What a Flavobacterium GLPGLI family protein wants from a small binder

The target is a GLPGLI family protein from Flavobacterium, and the sequence shown may be one domain of it: MKNYQKKSIFLILFGLFLNICALHSQTTYNKTPINNWFDNTIGKENLAIYNGSRHVNYYITLDKSHSYYASRKFTTGSLKYEDQDYYNVELKYDVNNDILVCRPIGEFDYMGINVIKEKTANFSIYDKQFVNINYENPSCPVFMTGYYQEIIFSKNNILYIKHHKSRTKVIDTKTISDGVNQNSTDEFKEKNEFILKYKEAYYRISSKSDIIKIFPEYKSTIKKYYNNNAQLEESDNKVFIENLIKEINTISNNVSN
The starting design is a minibinder of 63 residues: EEEMKIQNEEDRQAALQFYAYLKRRYERLKEMEAASGGRDPFVTARKNKVRSDLGKVLRVLRQ

The two are predicted to dock like this:
């Protein structure tokens, strides 16, 4: 068994340091046999992103209700943790508790690990970018905490979405008639929050009037959008808001010409 | 399965850095185990795995 020791395969090292995972994005790895041995035998099971607590899902849900962004299953993504980039990591995002969960490699790959939030700058899943708004951000408003999807339209126009699912207990009064047996399950409902960073200020957006206050010159456009897209607002308020801010940004660029 | 031998001082310094990294990870898991009162078998199992990995690096260092 020497095939992993083939030098041509092992030019990529964590190298000298697992604490040098940030340098992993650079091509200047030490290509020594000891670094190859460590990387291929124990290093990838000992990533710093695996230092968190066990993720436990206490909730019993019906059908497709779940507390995660998009899916209860892990998906391949990336994150910046302790200022190091990690690619091709299995992740999921618990939007009820605002916790990023990773799947460890190796012996414990059947469990999830809560990624330490205070050490996480950002992550990406489903081609969406998420930032820890508190991470090295002294201008962060006190009402913003944790992970937000970041949608950049321009330097001065950035939409932040707090994806949240709130928990509701649903009680089934039952099917066994020899007494009152109650089964209960949890249902999760989207309760998203929208915040616009516009020209260095942060604005909560919960209504049409909030948006008109930010963009009074586009009041007519905003009113028309709300009237024409009421079904989208009800079915997917994330896309509804994103499309409106995108339209406003496009119009403002065209006017400046 | 893999027998790794230190052949020079650079190899020895790399192995010392791997040992130090794993030891920091081990100490973190010991703290997590203590915080749970020793009642989380997942933390204990992860701690024991890192201790085993430390042993692998130590055997390389003691050659």
């Amino acid at each position: 068994m020497k095939n992993y020791q083939k030098k041509s395969i092992f030019l990529i090292l964590f190298g000298l340091f697992l604490n040098i995972c940030a340098l992993h994005s650079q091509t200047t790895y030490n290509k020594t046999p000891i670094n190859n041995w460590f990387d291929n035998t124990i290093g990838k099971e000992n990533l710093a992103i695996y230092n968190g607590s066990r993720h436990v899902n206490y909730y019993i849900t019906l059908d497709k209700s779940h507390s995660y962004y998009a899916s209860r299953k892990f998906t391949t993504g990336s994150l910046k943790y302790e200022d190091q980039d990690y690619y091709n990591v299995e992740l999921k995002y618990d939007v009820n508790n605002d916790i990023l969960v990773c799947r460890p490699i190796g012996e414990f790959d059947y469990m999830g690990i809560n990624v330490i939030k205070e050490k996480t700058a950002n992550f990406s899943i489903y081609d969406k970018q998420f930032v820890n708004i508190n991470y090295e951000n002294p201008s962060c408003p006190v009402f913003m905490t944790g992970y937000y999807q970041e949608i950049i339209f321009s330097k001065n126009n950035i939409l932040y979405i707090k994806h949240h699912k709130s928990r509701t207990k649903v009680i089934d009064t039952k099917t066994i008639s020899d007494g009152v047996n109650q089964n209960s399950t949890d249902e999760f409902k989207e309760k998203n929050e929208f915040i616009l960073k516009y020209k260095e200020a942060y604005y909560r957006i919960s209504s049409k009037s909030d948006i008109i206050k930010i963009f009074p010159e586009y009041k007519s456009t905003i009113k028309k959008y709300y009237n024409n897209n009421a079904q989208l607002e009800e079915s997917d308020n994330k896309v509804f808001i994103e499309n409106l801010i995108k339209e406003i940004n496009t119009i403002s660029n065209n006017v400046s010409n | 399965e893999e027998e790794m031998k230190i052949q020079n001082e650079e190899d020895r310094q790399a192995a010392l850095q791997f040992y130090a990294y794993l030891k920091r990870r081990y100490e973190r898991l010991k703290e997590m185990e203590a915080a749970s009162g020793g009642r989380d078998p997942f933390v204990t199992a992860r701690k024991n795995k890192v201790r085993s990995d430390l042993g692998k690096v130590l055997r390389v260092l003691r050659q």
Every structure and every binding outcome described here is computed by a model, not measured in a laboratory.

Can the Asp11Tyr variant out-bind the working design, which for now is the starting design? No, it is predicted to fall short. Asp11 sits on the binder's first helix and rests against Ile34 of the target. With tyrosine there, the model no longer settles on a reliable placement for the side chain, so the contact with Ile34 can't be counted on. The larger ring may simply be hard to accommodate at this spot. Asp11 stays.

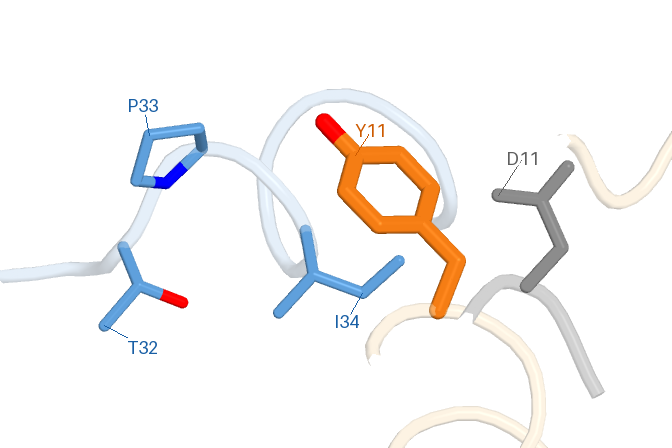
Asp11Tyr on the binder, with the old side chain in gray, the new one in orange, and the target's Thr32, Pro33 and Ile34 in blue. The close-ups each come from a single predicted structure, whose polar contacts are dashed; a bond that most other predictions lack is treated as absent in the text.

How would you rate Met4Tyr together with Val43Thr: positive, negative or null for affinity? Positive, most likely, by the model's prediction. Met4 lies in the loop before the first helix and touches the target's Pro33, Ile34 and Trp37; Tyr4 touches the same three. Val43, on the second helix, has no steady contact with the target, and neither does Thr43. Elsewhere, the binder's Arg28 now lies against the target's Asn51. An aromatic ring is a natural partner for Trp37, which may help, but the two replacements come together and the gain can't be assigned to either. Both are carried forward into the working design.

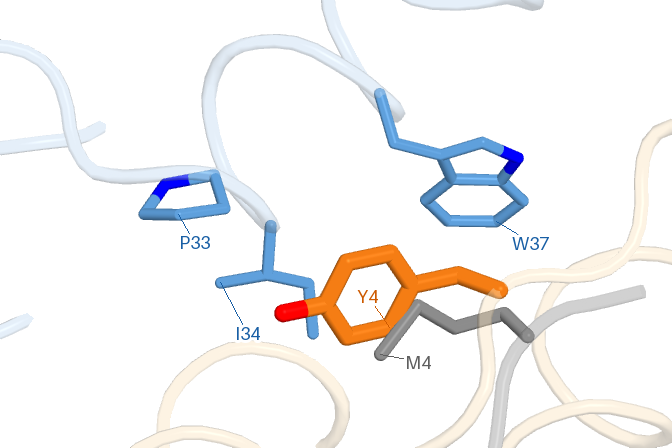
Met4Tyr on the binder, beside the target's Pro33, Ile34 and Trp37.

Would you kindly say whether the variant with Met32Leu and Lys56Arg is predicted to improve on the working design? Yes, an improvement is predicted. Met32, near the end of the first helix, sits against the target's Gly52 and Ser53, and Leu32 keeps both contacts. On the second helix, Lys56 rests on the target's Ile42, while Arg56 only grazes Trp37, Thr41 and Ile42. The binder's Asp40 also picks up a salt bridge with the target's Arg54. That pairing of opposite charges may contribute, though the trial can't show which replacement matters. Both join the working design.

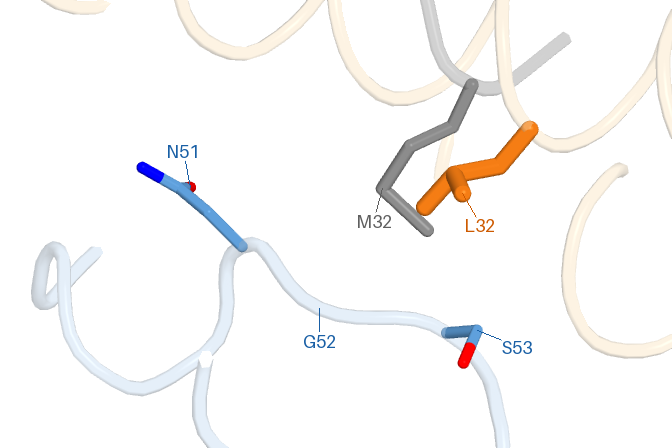
Met32Leu on the binder, beside the target's Asn51, Gly52 and Ser53.

Does binding to the target get worse or better with Leu32Thr? Most likely neither; the prediction is about level. Thr32 gains a hydrogen bond to the backbone of the target's Asn51 and still touches Ser53, but gives up Gly52. Around it, the binder's Leu29 gains contact with Asn51, while Arg28 loses its hydrogen bond to that residue's backbone and comes near the like-charged Lys119. Asp40 loses its salt bridge with Arg54. The new polar contact may be offset by these losses. With no predicted gain, Leu32 stays.

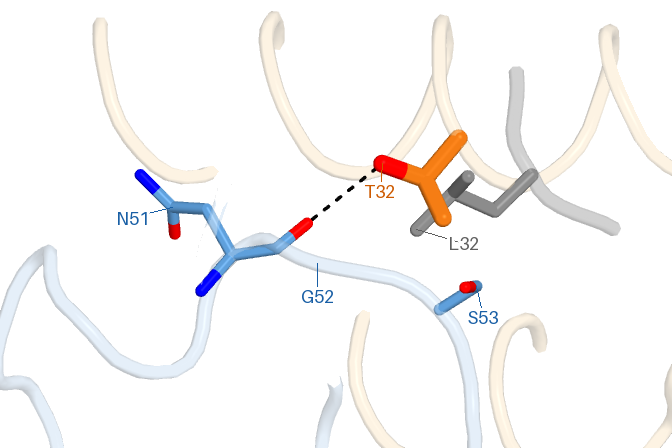
Leu32Thr on the binder, beside the target's Asn51, Gly52 and Ser53.

Can the variant with Leu22Gln and Val57Leu out-bind the working design? No, it is predicted to fall far short. Leu22, on the first helix, sits against the target's Phe38 and Asn46. Val57, on the second, makes only light contact with Trp37, Phe38 and Ile42. After the change, neither new side chain has a placement the model trusts. Polar glutamine is a poor match for the greasy face of Phe38, a plausible part of the loss, but the pair can't be separated. Leu22 and Val57 stay.

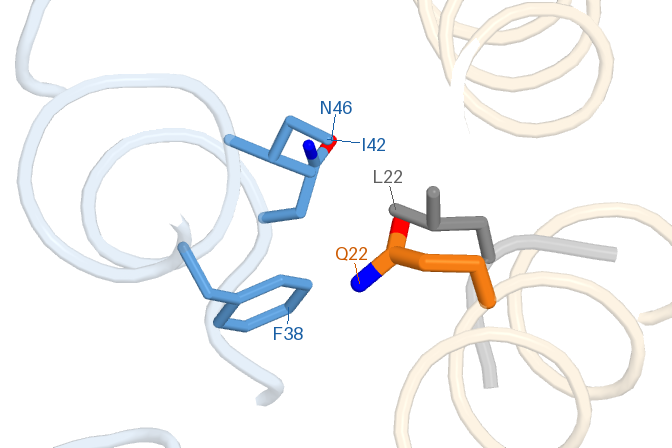
Leu22Gln on the binder, beside the target's Phe38, Ile42 and Asn46.

Is Lys49Phe positive, negative or null for affinity? Negative, most likely, and the predicted drop is large. Lys49, on the second helix, forms a salt bridge with the target's Glu45 and lies along Phe108. Phe49 keeps Phe108 and adds Glu107, but an uncharged ring can't replace the salt bridge, which probably explains some of the loss. The binder's Arg25 and Arg28 also lose hydrogen bonds to the backbones of Tyr50 and Asn51, although Leu22 gains contact with Ile42. The working design keeps Lys49.

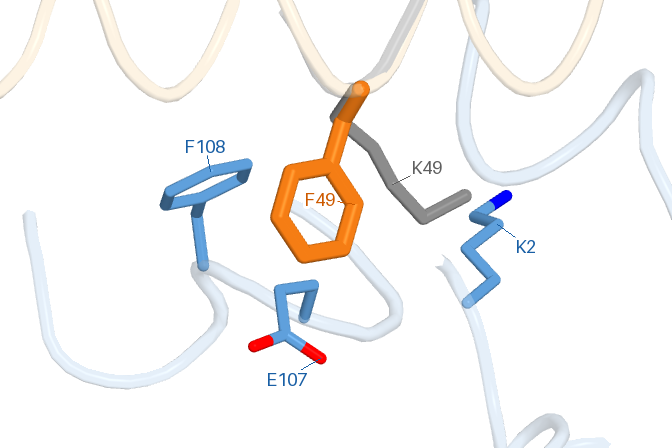
Lys49Phe, with the old binder laid onto the new pose, beside the target's Lys2, Glu107 and Phe108.

With respect to the target, is the Tyr21Asn variant predicted to be an improvement on the working design? No, a step backward is predicted. Tyr21, on the first helix, hydrogen-bonds to the backbones of the target's Asn46 and Ala48 and also rests on Asn46. Asn21 holds no steady contact with the target at all. The shorter side chain probably can't reach what tyrosine reaches. Two other links disappear as well: Arg28's hydrogen bond to the backbone of Asn51, and Asp40's salt bridge with Arg54. Tyr21 stays.

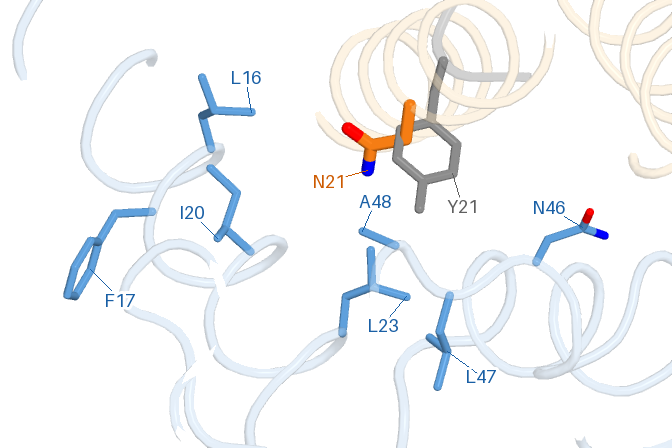
Tyr21Asn on the binder, beside the target's Leu16, Phe17, Ile20, Leu23, Asn46, Leu47 and Ala48.

Can you tell me whether binding gets worse or better with Ala45Gly? Better, most likely, according to the model. Ala45, on the second helix, sits against the target's Phe108, and Gly45, with no side chain beyond a hydrogen, scarcely meets it. Yet the neighboring Phe42 of the binder now packs against Phe108 and Ile113. The smaller residue may leave room for that larger ring to settle in. Glycine often loosens a helix, so this is a benefit of the particular site, not a general rule. Gly45 is carried forward.

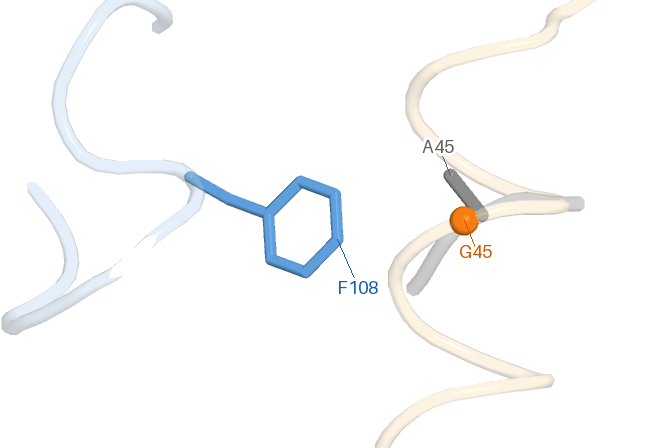
Ala45Gly on the binder, beside the target's Phe108.

Can the variant with Asp11Glu and Lys23Gly out-bind the working design? No, it is predicted to come up short. Both positions are on the first helix. Glu11 keeps the contact Asp11 has with the target's Ile34, and position 23 has no steady contact with the target either before or after. The contacts therefore don't explain the loss. Glycine's tendency to loosen helices is one possibility, but this trial alone can't tell the two replacements apart. Neither is kept.

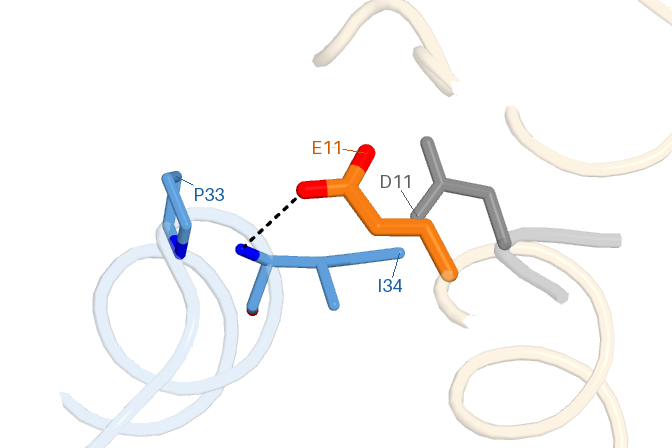
Asp11Glu on the binder, beside the target's Pro33 and Ile34.

How does Tyr21Trp with Leu22Trp rate for affinity: positive, negative or null? Negative, most likely, with a large predicted loss. In the working design, Tyr21 touches the target's Phe14 and Asn46 and hydrogen-bonds to the backbones of Asn46 and Ala48, while Leu22 sits against Phe38 and Asn46. The model can't place either tryptophan reliably. Two bulky rings side by side on the first helix may be too much for the space available, though the trial doesn't say which does more harm. Tyr21 and Leu22 stay.

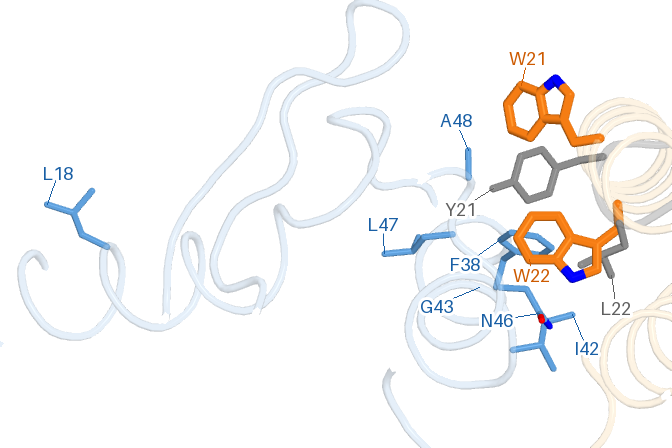
Tyr21Trp and Leu22Trp on the binder, beside the target's Leu18, Phe38, Ile42, Gly43, Asn46, Leu47 and Ala48.

Would you let me know whether Tyr4Phe with Phe18Ile is predicted to improve on the working design? No, a large step backward is predicted. Phe4 keeps all of Tyr4's contacts, with Pro33, Ile34 and Trp37 of the target. On the first helix, Phe18 touches Ile34, Asn35 and Phe38, but Ile18 holds only Phe38. The smaller, non-aromatic side chain probably covers less of the surface. Other binder contacts go too: Asp11 with Ile34, Arg25's hydrogen bond to Asn46, and Lys49's packing on Phe108. The shared trial leaves each replacement's part unsettled, and both are dropped.

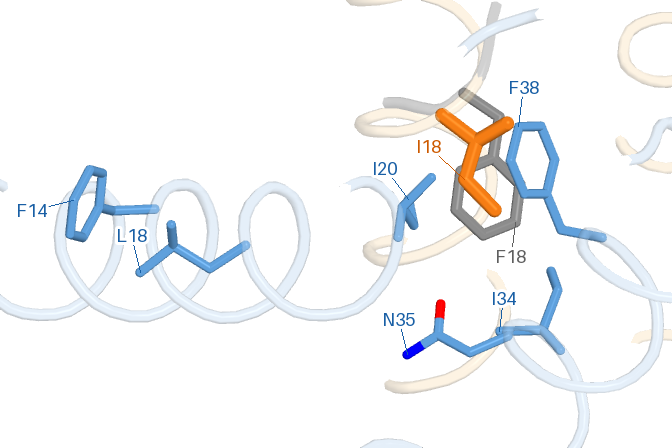
Phe18Ile on the binder, beside the target's Phe14, Leu18, Ile20, Ile34, Asn35 and Phe38.

Does binding get worse or better with Ala14Ile and Asp40Arg? Worse, most likely, and by a wide predicted margin. Ala14, on the first helix, lightly touches the target's Ile34 and Asn35; Ile14 packs more firmly on Ile34. Asp40, in the loop between the helices, pairs with the target's Arg54, whereas Arg40 has no steady contact. Putting a positive charge near Arg54 in place of a negative one is a likely cost, though the effects aren't separated. Arg28, Phe42 and Lys49 also lose contacts, with the backbone of Asn51, with Tyr110 and with Phe108 respectively. The working design is unchanged.

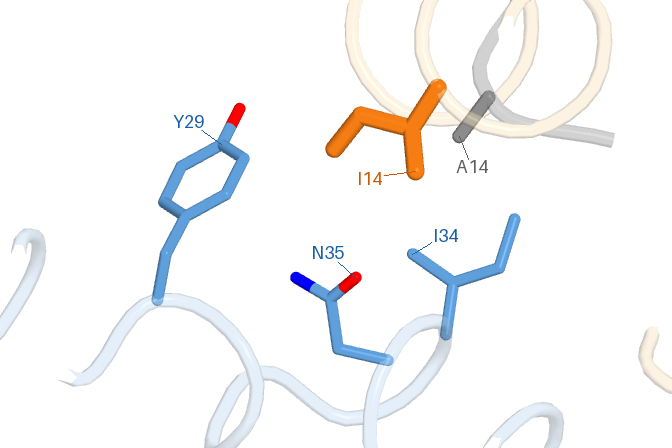
Ala14Ile on the binder, beside the target's Tyr29, Ile34 and Asn35.

Can the variant with Asp11Glu and Arg24Lys out-bind the working design? No, it is predicted to tie. Glu11 again rests on the target's Ile34, as Asp11 does, and it keeps the same negative charge. Arg24, also on the first helix, only brushes Leu11 and Phe14, and Lys24 loses even that. So little changes at the interface that a level result is unsurprising. The working design keeps Asp11 and Arg24.

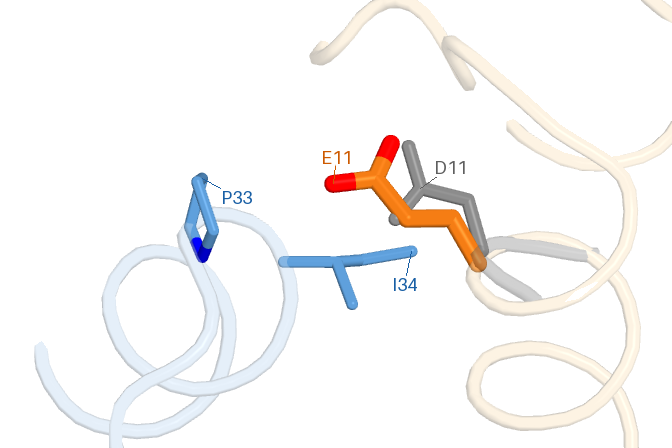
Asp11Glu, with the old binder laid onto the new pose, beside the target's Pro33 and Ile34.

Rate Arg56Leu: positive, negative or null for affinity? Negative, most likely, in the model's estimate. Arg56, on the second helix, rests on the target's Ile42. Leu56 keeps that contact and adds Trp37, and the backbone of the binder's Glu2 gains a hydrogen bond to Trp37. On contacts alone this looks like a gain, so they don't explain the predicted loss. Arg56 stays.

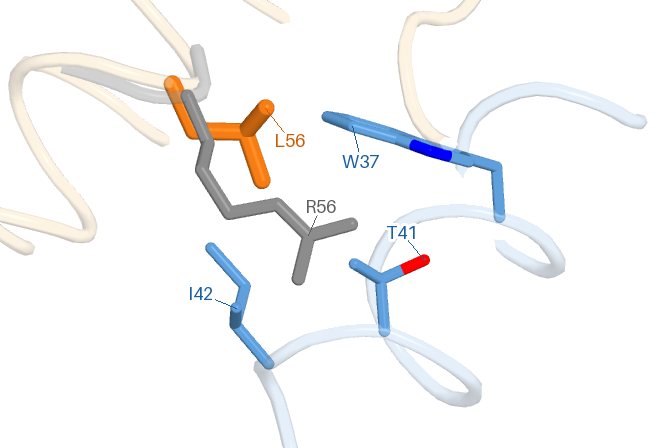
Arg56Leu on the binder, beside the target's Trp37, Thr41 and Ile42.

Is the variant with Tyr21Trp and Asp53Asn predicted to be an improvement on the working design? No, it is predicted to be far weaker. Trp21 loses Tyr21's contacts with Phe14 and Asn46 and its hydrogen bonds to the backbones of Asn46 and Ala48, and packs on Leu13 instead. On the second helix, Asn53 still touches the target's Ile42 but drops Asp53's hydrogen bond to Asn46. Leu22 and Arg25 pick up new contacts, with Ile42, Tyr50 and the backbone of Glu45, while Lys49 loses Phe108. The lost hydrogen bonds probably outweigh these gains, but the shares of the two replacements remain unknown. Neither is kept.

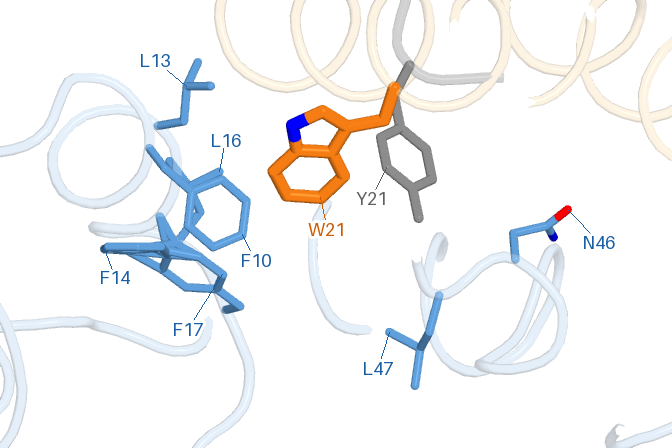
Tyr21Trp on the binder, beside the target's Phe10, Leu13, Phe14, Leu16, Phe17, Asn46 and Leu47.

Which design is the overall best, then? It is the working design with Met4Tyr, Val43Thr, Met32Leu, Lys56Arg and Ala45Gly, and it is predicted to bind far better than the starting design: EEEYKIQNEEDRQAALQFYAYLKRRYERLKELEAASGGRDPFTTGRKNKVRSDLGRVLRVLRQ

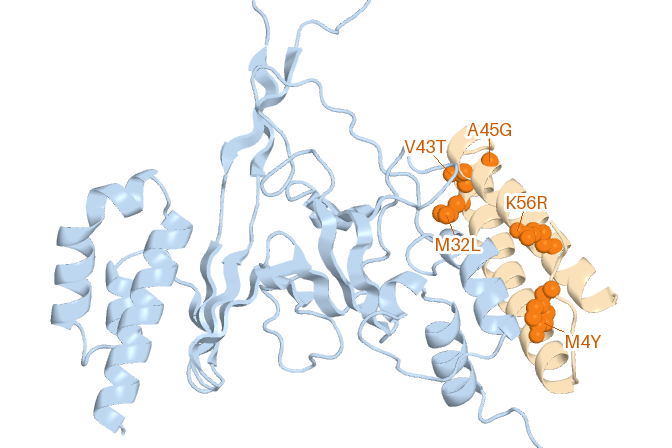
The whole final complex, with the target in pale blue, the binder in pale orange, and the side chains that differ from the start as orange spheres.

What does this target want from a binder? The predictions favor a greasy, partly aromatic strip against Pro33, Ile34, Trp37 and Phe38. Tyr4, Phe18 and Leu22 supply it; polar glutamine or bulky tryptophan at position 22 appears only in trials that do far worse, each alongside another replacement. Position 21 favors tyrosine, which reaches the backbones of Asn46 and Ala48. Asparagine alone is predicted to be worse there, and tryptophan fares badly in both of its paired trials.

Charge matters at the edges. Position 49 favors lysine, facing Glu45, and position 40 seems to favor a negative side chain facing Arg54, though that rests on a paired trial. Position 11 seems to accept aspartate or glutamate, but not tyrosine. Position 56 favors arginine over leucine, for reasons the contacts leave open.

Near Phe108, a small residue at 45 is favored, leaving Phe42 to do the packing. Position 32 is forgiving, with leucine and threonine predicted about equal. The things to avoid are losing the backbone hydrogen bonds of Tyr21, giving up Lys49's charge, and assuming that more contact always means tighter predicted binding.